Nanobody designs against SecB from Nitrospirota

The target is the preprotein translocase subunit SecB from Nitrospirota: MDIIEKIKDIDCYLKSITASRPAIIPENSIKEVEIKRDVSHEFALPGDKSDHFSIEVTDRITFTPDEGPFQIEVIIGASIVLIEALSPGDITNLISTKKNILSLINQCLPHSSAIIAHITDKMGFSPMIFSSRIALREYEINNESRLSNR

The starting nanobody, numbered sequentially rather than by an antibody scheme, is: QVQLVESGGGLVQAGGSLRLSCAASGNIYGINSMGWYRQTPGSQRELVATIEEGENGKAGNTNYVDSVKGRFTISGDNAKNTVYLQMSSLKPEDTAVYYCNLKLESDDADTYKMYWGQGTQVTVSS

Structure prediction before any mutation:
Amino acid sequence: MDIIEKIKDIDCYLKSITASRPAIIPENSIKEVEIKRDVSHEFALPGDKSDHFSIEVTDRITFTPDEGPFQIEVIIGASIVLIEALSPGDITNLISTKKNILSLINQCLPHSSAIIAHITDKMGFSPMIFSSRIALREYEINNESRLSNR
Amino acid sequence: QVQLVESGGGLVQAGGSLRLSCAASGNIYGINSMGWYRQTPGSQRELVATIEEGENGKAGNTNYVDSVKGRFTISGDNAKNTVYLQMSSLKPEDTAVYYCNLKLESDDADTYKMYWGQGTQVTVSS
Repeated sequence: MDIIEKIKDIDCYLKSITASRPAIIPENSIKEVEIKRDVSHEFALPGDKSDHFSIEVTDRITFTPDEGPFQIEVIIGASIVLIEALSPGDITNLISTKKNILSLINQCLPHSSAIIAHITDKMGFSPMIFSSRIALREYEINNESRLSNR
Repeated sequence: QVQLVESGGGLVQAGGSLRLSCAASGNIYGINSMGWYRQTPGSQRELVATIEEGENGKAGNTNYVDSVKGRFTISGDNAKNTVYLQMSSLKPEDTAVYYCNLKLESDDADTYKMYWGQGTQVTVSS
């Protein structure tokens, strides 16, 4: 079941930004560090039959194996309005597939990607530009580390 | 494979000048930024200055921590993958290990690579 066919409207909003320049870097830190995007999500489901539910998408920059010179986390909330009211169990079934979860996450990523680019630029770094969309095939090839369920 | 070669550190009297150099070698693709950080024992590593990759013949943007504005100048030579930090009007509080930093874009989606140099000591005597 494709969740897009069930959606009447989506309203995205910025829930929070956490950013800091100072990071604790050991004096003998490893020479090479990989910087990756880590995306996670959390649903808020209604307690009874409802025509709406919500998702929060957390988009953060991570460093491996050592900590980096900054920390950034952006949380985008989305209020999802369905074309018809569904039971909590039916909503859970809709969001039980990676395809449907990614469809909802990808509604949020354009917002968080833009914010991360702006904030990295203002923190004294070149803008770091991350994809506004994650494809299911790309997720399956490139490891779960870019997309995780809390 | 990527190496950063730093030079130009040393001992200098307050009010003096030093020029740091950092050359990046190896498989250098997609430079996002180069720059300098500094650290004293037991403290966090602090941004000093960065220079972004320029576009269309324009020099890239530069950024400085407030404490060095007007005294330090970062510049780059894109043909040599090299960044310089001209330090003038040096103060005892500028004493630190200075680290070169290189950030590269990656062909892998949503990934960057970041590199640190080994550090070069700058000591400013009063």

All structures and binding changes described here are computed predictions, not experimental observations.

The first design changes the binder's aspartate 110 to tyrosine and methionine 114 to valine, both in CDR3. In the starting nanobody, which serves as the reference, Asp110 forms a salt bridge with target Arg37 and hydrogen bonds to Ser131, while Met114 rests against target Val33, Ile35, Phe63 and Pro69. Predicted engagement of the target wanes sharply, and no reliable pose emerges. Losing the charge pair, shortening the hydrophobic side chain, or both could be responsible.

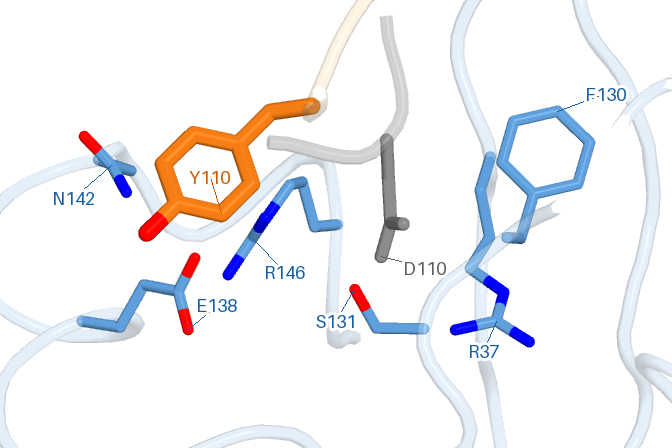
Aspartate 110 to tyrosine, overlaid on the reference pose near target Arg37, Phe130 and Ser131, with the old side chain gray, the new one orange and target residues blue. Throughout, dashed lines are the polar contacts of just the one model drawn; the discussion ignores those that don't recur across predictions.

The second design changes serine 33 to histidine in CDR1 and tyrosine 112 to methionine in CDR3. Ser33 only grazes target Ser126, whereas Tyr112 lies against target Ile35, Met128 and Phe130 and hydrogen bonds to the Ile129 backbone. The variant shows a large predicted loss in affinity. Its placement is uncertain, but Tyr112 has more contacts at stake, and methionine offers neither its ring nor its hydroxyl.

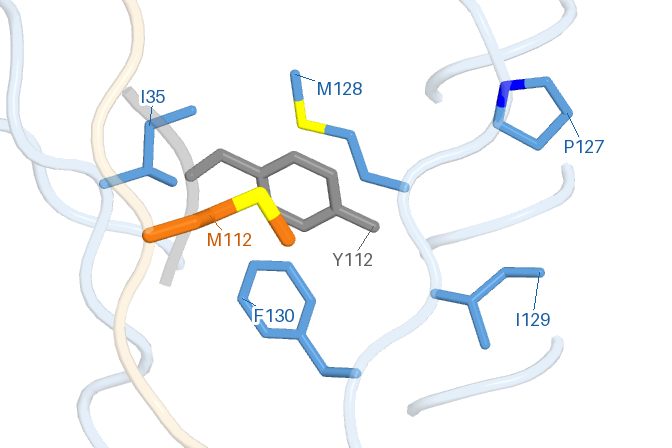
Tyrosine 112 to methionine, beside target Ile35, Met128, Ile129 and Phe130.

Next, serine 33 to histidine is paired with lysine 103 to threonine in CDR3, where Lys103 leans on target Ile35 and Met128. With these edits in place, predicted affinity is about unchanged. His33 hydrogen bonds to target Ser126, while Thr103 only brushes Phe125 and Met128, so gains and losses may cancel. The reference stays. Histidine's being tolerated here points to the Tyr112 edit as the likelier problem in the previous design.

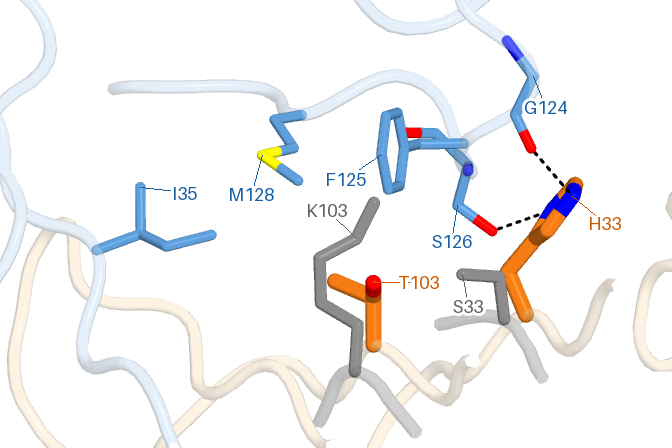
Serine 33 to histidine and lysine 103 to threonine, with target Ile35, Phe125, Ser126 and Met128.

The fourth design changes glutamate 52 to tyrosine in CDR2 and tyrosine 112 to aspartate. Glu52 touches target Ser126 and sits near the like-charged Asp121, and Tyr112 covers the hydrophobic patch around target Met128. This form is predicted to perform far worse than the reference, with no dependable pose. A carboxylate probably suits that patch poorly, though Tyr52 may contribute.

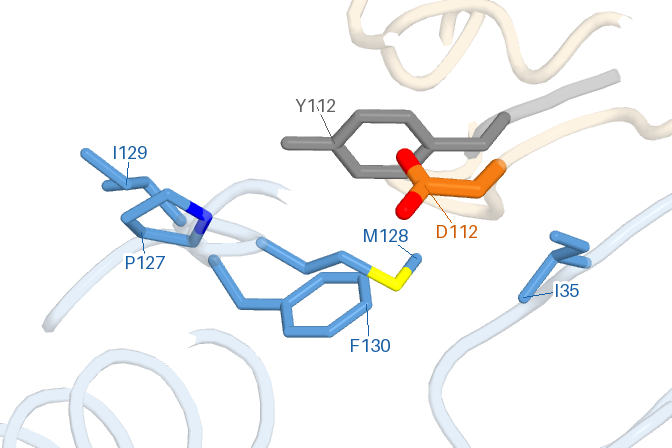
Tyrosine 112 to aspartate, overlaid on the reference pose by target Ile35, Met128 and Phe130.

Asparagine 32 to aspartate, in CDR1, comes with tyrosine 112 to threonine. Asn32 hydrogen bonds to target Ser126 and the Pro127 backbone, and Tyr112 spans target Ile35 and Phe130. Modelled engagement falls steeply, and the complex is unresolved. Aspartate cannot donate a side-chain hydrogen bond as asparagine does, and threonine is likely too short to stand in for tyrosine.

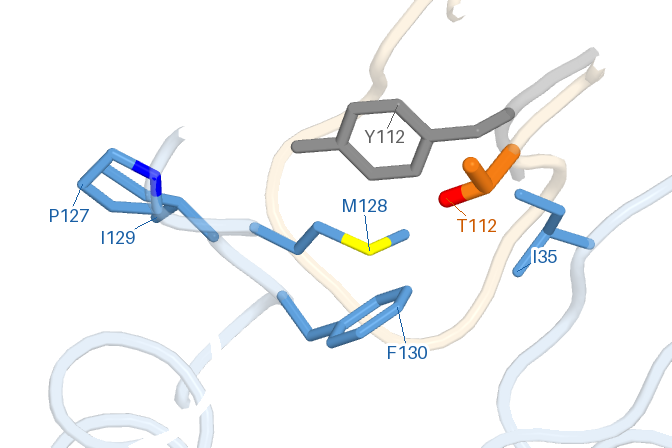
Tyrosine 112 to threonine, overlaid on the reference pose by target Ile35, Met128 and Phe130.

The sixth design changes aspartate 110 to glutamate and lysine 113 to arginine in CDR3. Asp110 pairs with target Arg37 and also contacts Phe130 and Ser131, and Lys113 pairs with target Glu32 and Glu34. The result is a predicted loss in affinity. Both new residues keep their salt bridges, but Glu110 gives up the packing on Arg37, Phe130 and Ser131 and the hydrogen bonds to Ser131. This suggests that length matters at 110 as well as charge, although the arginine's share is unknown.

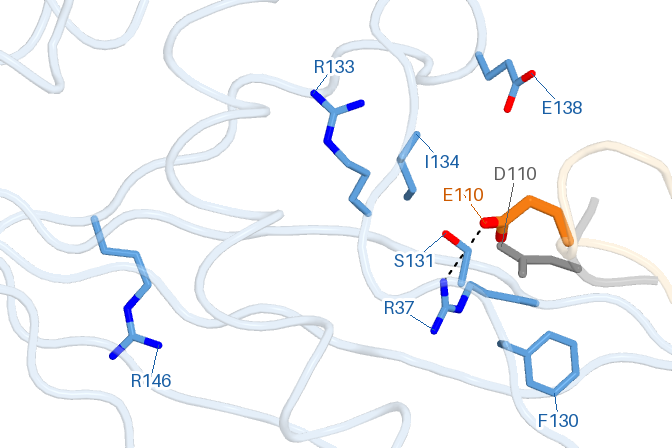
Aspartate 110 to glutamate, with target Arg37, Phe130 and Ser131.

The seventh design changes glutamate 52 to lysine and threonine 111 to isoleucine. Glu52 lies near target Asp121, and Thr111 in CDR3 rests on target Glu34. With both edits, affinity is expected to be much lower. There is no trustworthy pose, and the old contacts do not readily explain so large a drop.

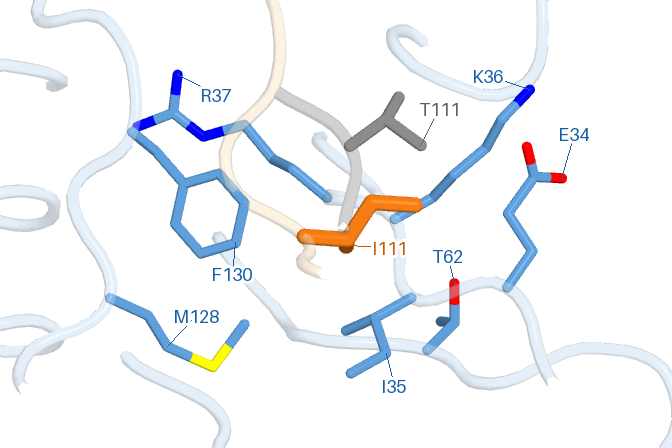
Threonine 111 to isoleucine, overlaid on the reference pose near target Glu34, Ile35 and Lys36.

Glutamate 53 to threonine, in CDR2, accompanies aspartate 110 to glycine. Glu53 just reaches target Ser126, while Asp110 links target Arg37 and Ser131. This form is predicted to do far worse than the reference and has no settled placement. Glycine is the likelier cause, since it removes the carboxylate and may loosen the loop.

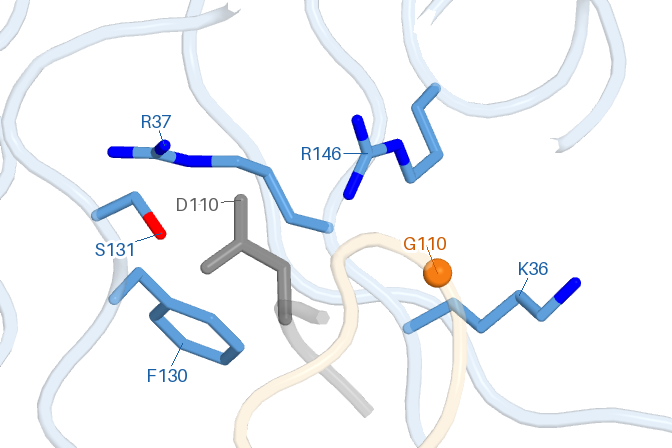
Aspartate 110 to glycine, overlaid on the reference pose near target Arg37, Phe130 and Ser131.

The ninth design changes aspartate 110 to glutamine and methionine 114 to phenylalanine, replacing the partner of target Arg37 and the side chain lying against target Val33, Ile35, Phe63 and Pro69. Computed engagement weakens greatly, leaving no credible pose. Glutamine cannot form the salt bridge, and a rigid ring may fit poorly where flexible methionine sat.

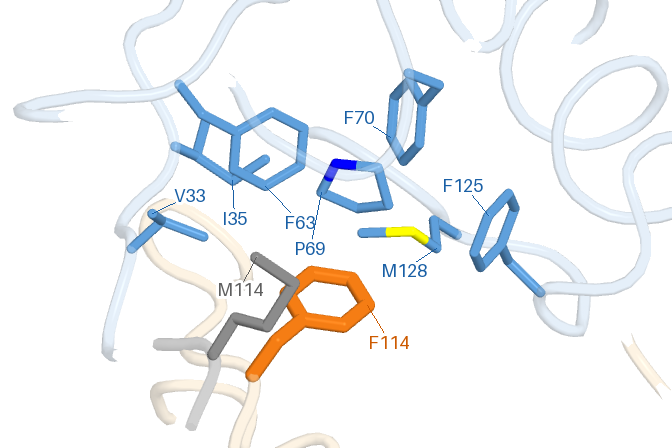
Methionine 114 to phenylalanine, among target Val33, Ile35, Phe63 and Pro69.

The tenth design combines asparagine 32 to isoleucine with tyrosine 112 to phenylalanine. The old side chains hydrogen bond to the target backbone, Asn32 at Pro127 and Tyr112 at Ile129. The model gives a large loss in affinity and no firm pose. Both edits remove those polar groups, so keeping a ring at 112 is not enough in this pairing.

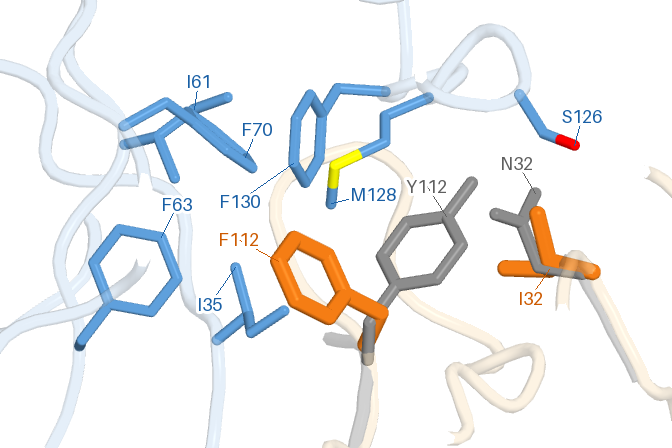
Tyrosine 112 to phenylalanine and asparagine 32 to isoleucine, overlaid on the reference pose near target Ile35, Ser126, Met128 and Phe130.

Asparagine 32 to aspartate returns alongside tyrosine 115 to aspartate in CDR3. Asn32 contacts target Ser126 and Pro127, and Tyr115 lies against target Glu32. Once these edits are made, predicted affinity is far lower, and the binder cannot be placed with confidence. Asp115 could be repelled by Glu32, adding to any hydrogen bond lost at binder position 32.

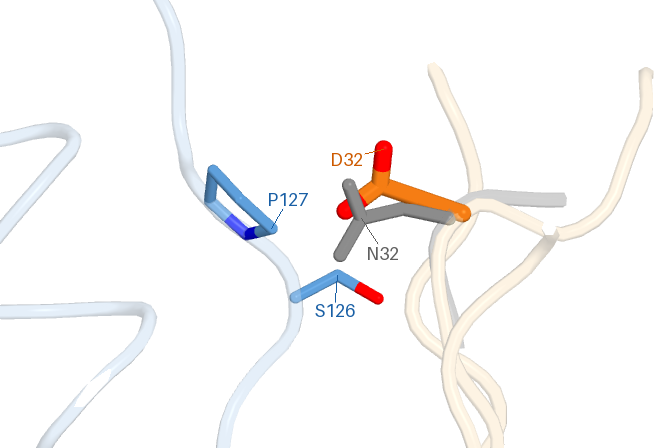
Asparagine 32 to aspartate, overlaid on the reference pose beside target Ser126 and Pro127.

The twelfth design changes serine 33 to valine and, in CDR3, alanine 109 to glutamine. The old residues only skim target Ser126 and Glu138, respectively. This form is modelled as far worse than the reference, with no reliable pose. Such light contacts do not explain the result, which may instead reflect altered loop shape.

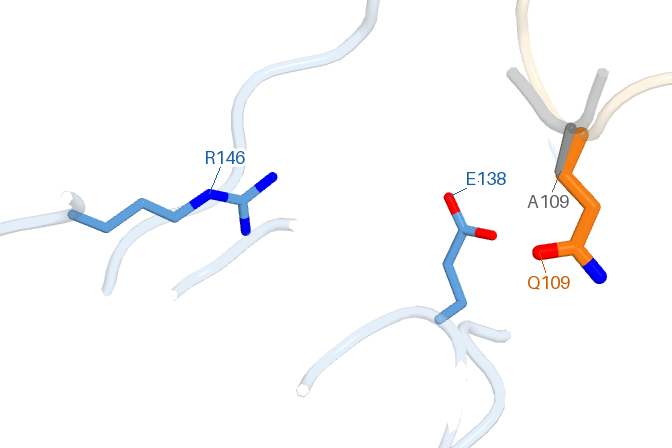
Alanine 109 to glutamine, near target Glu138 and Arg146.

Glutamate 52 to lysine is now paired with glutamate 55 to serine, also in CDR2. Glu52 sits near target Asp121, while Glu55 has no lasting target contact. Predicted engagement intensifies, and this design becomes the reference, carrying both edits forward. Lys52 forms a salt bridge with Asp121 and lies along target Gly124, Phe125 and Ser126, while Ser55 stays clear. Turning repulsion into attraction is the likely benefit, though Ser55 could help indirectly. Since the seventh design also had Lys52, suspicion there shifts to Ile111.

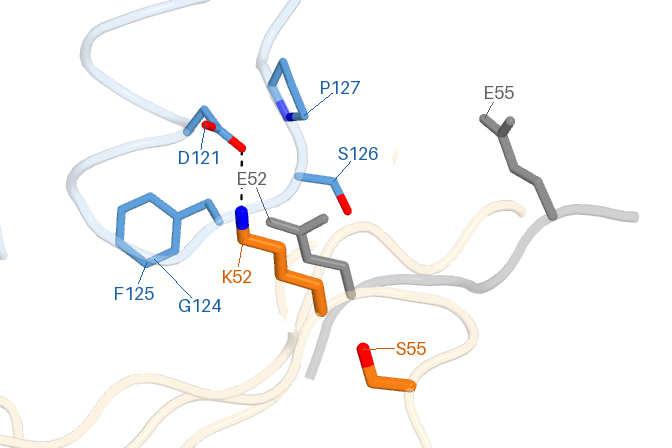
Glutamate 52 to lysine and glutamate 55 to serine, with target Asp121, Gly124, Phe125 and Ser126.

The fourteenth design changes lysine 52 to serine and methionine 114 to isoleucine. Lys52 holds the salt bridge to target Asp121, and Met114 sits among target Val33, Ile35, Phe63 and Pro69. A large loss in affinity is predicted, and the pose is indeterminate. Serine gives up the charge pair, and isoleucine, branched near the backbone, may not reproduce methionine's fit.

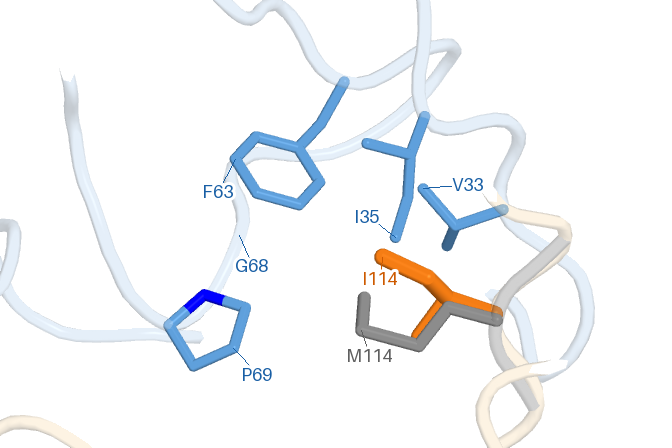
Methionine 114 to isoleucine, overlaid on the reference pose by target Val33, Ile35, Phe63 and Pro69.

Glutamate 53 to methionine comes with aspartate 108 to glutamate in CDR3. Glu53 grazes target Ser126, and Asp108 lies near the like-charged target Glu34. With these edits, expected affinity is essentially unchanged, and the reference stays. Met53 still only grazes Ser126 and Glu108 remains near Glu34, so neither appears to alter much.

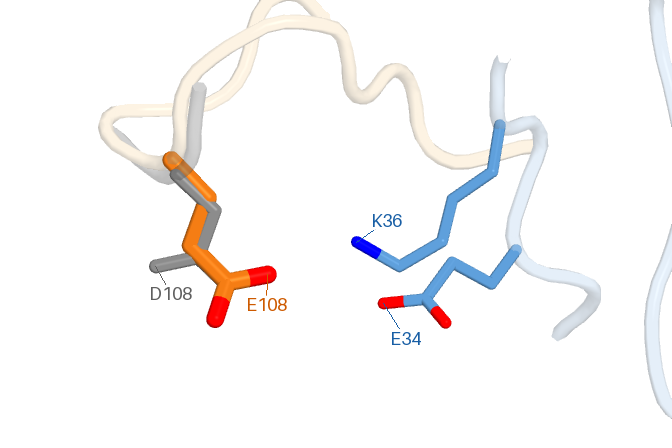
Aspartate 108 to glutamate, near target Glu34 and Lys36.

The sixteenth design changes glutamate 53 to alanine and lysine 103 to isoleucine. Glu53 has only its light contact with target Ser126, while Lys103 now lies against target Ile35, Phe125 and Met128. This form is predicted to perform better than the reference and replaces it, with both edits retained. Ala53 hydrogen bonds to Ser126 through its backbone, and Ile103 keeps lysine's hydrophobic neighbors. Isoleucine plausibly fills this site without burying a charge, and more fully than threonine did, but neither edit is tested alone.

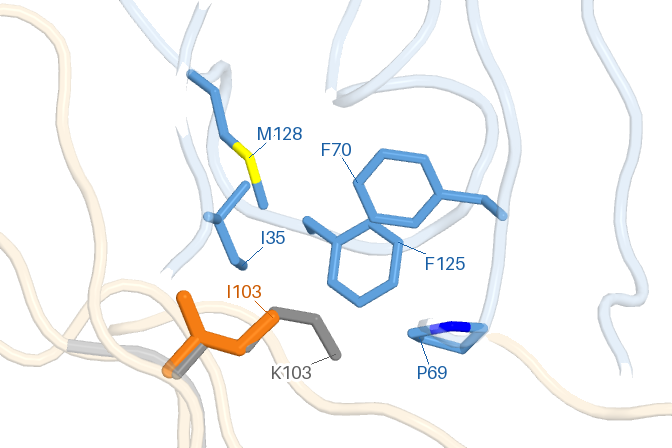
Lysine 103 to isoleucine, with target Ile35, Phe125 and Met128.

The seventeenth design changes tyrosine 112 to glutamate and tyrosine 115 to tryptophan. Tyr112 contacts target Ile35, Met128, Ile129 and Phe130, and Tyr115 rests on target Glu32. Predicted engagement drops heavily, with no dependable pose. A charge on the hydrophobic patch is again a likely cause, and the tryptophan's effect cannot be separated.

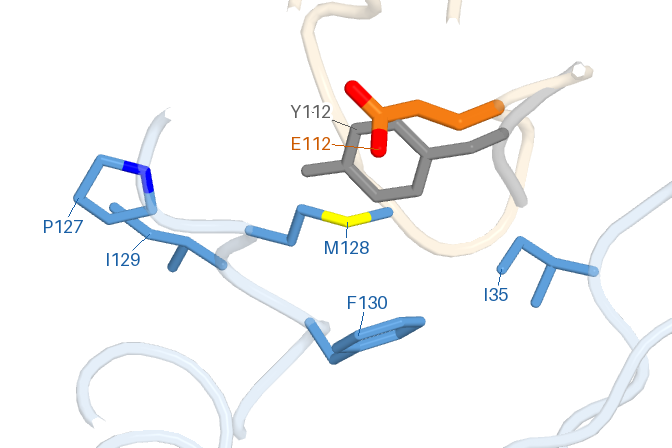
Tyrosine 112 to glutamate, beside target Ile35, Met128 and Phe130.

The eighteenth design pairs asparagine 32 to aspartate with aspartate 110 to asparagine. Here Asn32 hydrogen bonds to target Ser126, and Asp110 to target Arg37 and Ser131. The variant shows a large computed loss in affinity and no convincing pose. Both edits preserve size, which implicates charge or hydrogen bonding at one or both sites.

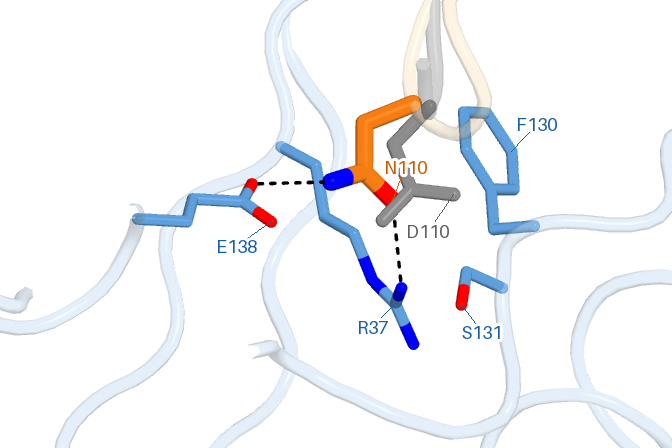
Aspartate 110 to asparagine, near target Arg37, Phe130 and Ser131.

The best design overall is the sixteenth, which carries glutamate 52 to lysine, glutamate 53 to alanine, glutamate 55 to serine and lysine 103 to isoleucine. It is predicted to bind far better than the start, and its interface is modelled with confidence. Its sequence is: QVQLVESGGGLVQAGGSLRLSCAASGNIYGINSMGWYRQTPGSQRELVATIKAGSNGKAGNTNYVDSVKGRFTISGDNAKNTVYLQMSSLKPEDTAVYYCNLILESDDADTYKMYWGQGTQVTVSS

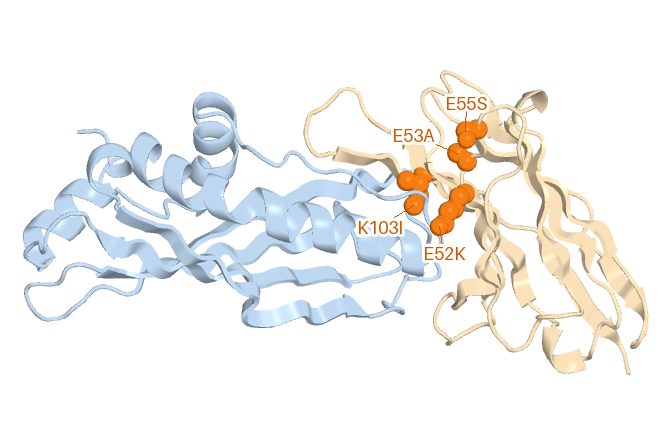
The final complex, with the target pale blue, the binder pale orange and the side chains that differ from the start as orange spheres.

The predictions favor a binder whose CDR3 pairs backbone to backbone with the target strand at Val33, Ile35 and Arg37. Along that stretch they favor a short carboxylate at binder position 110 for target Arg37 and Ser131, tyrosine at 112 for the Met128 and Phe130 patch and the Ile129 backbone, and methionine at 114 for Val33, Phe63 and Pro69. Binder Lys113 supplies a positive charge for target Glu32, and framework residues, including Gln39, Arg45 and Trp116, hold the target loop from Ile25 to Lys31.

Around the target segment from Asp121 to Met128, the predictions favor lysine at binder position 52, asparagine at 32 and an uncharged, hydrophobic side chain at 103, with alanine at 53 and serine at 55 accompanying the gains. They argue against an acid facing target Asp121, charge on the hydrophobic patches, and replacing binder Asn32, Asp110, Tyr112 or Met114 even with similar residues. Isoleucine at 111 also looks risky. Because every design pairs two edits, these preferences remain inferences, best supported at 110 and 112, where many different replacements all accompany predicted losses.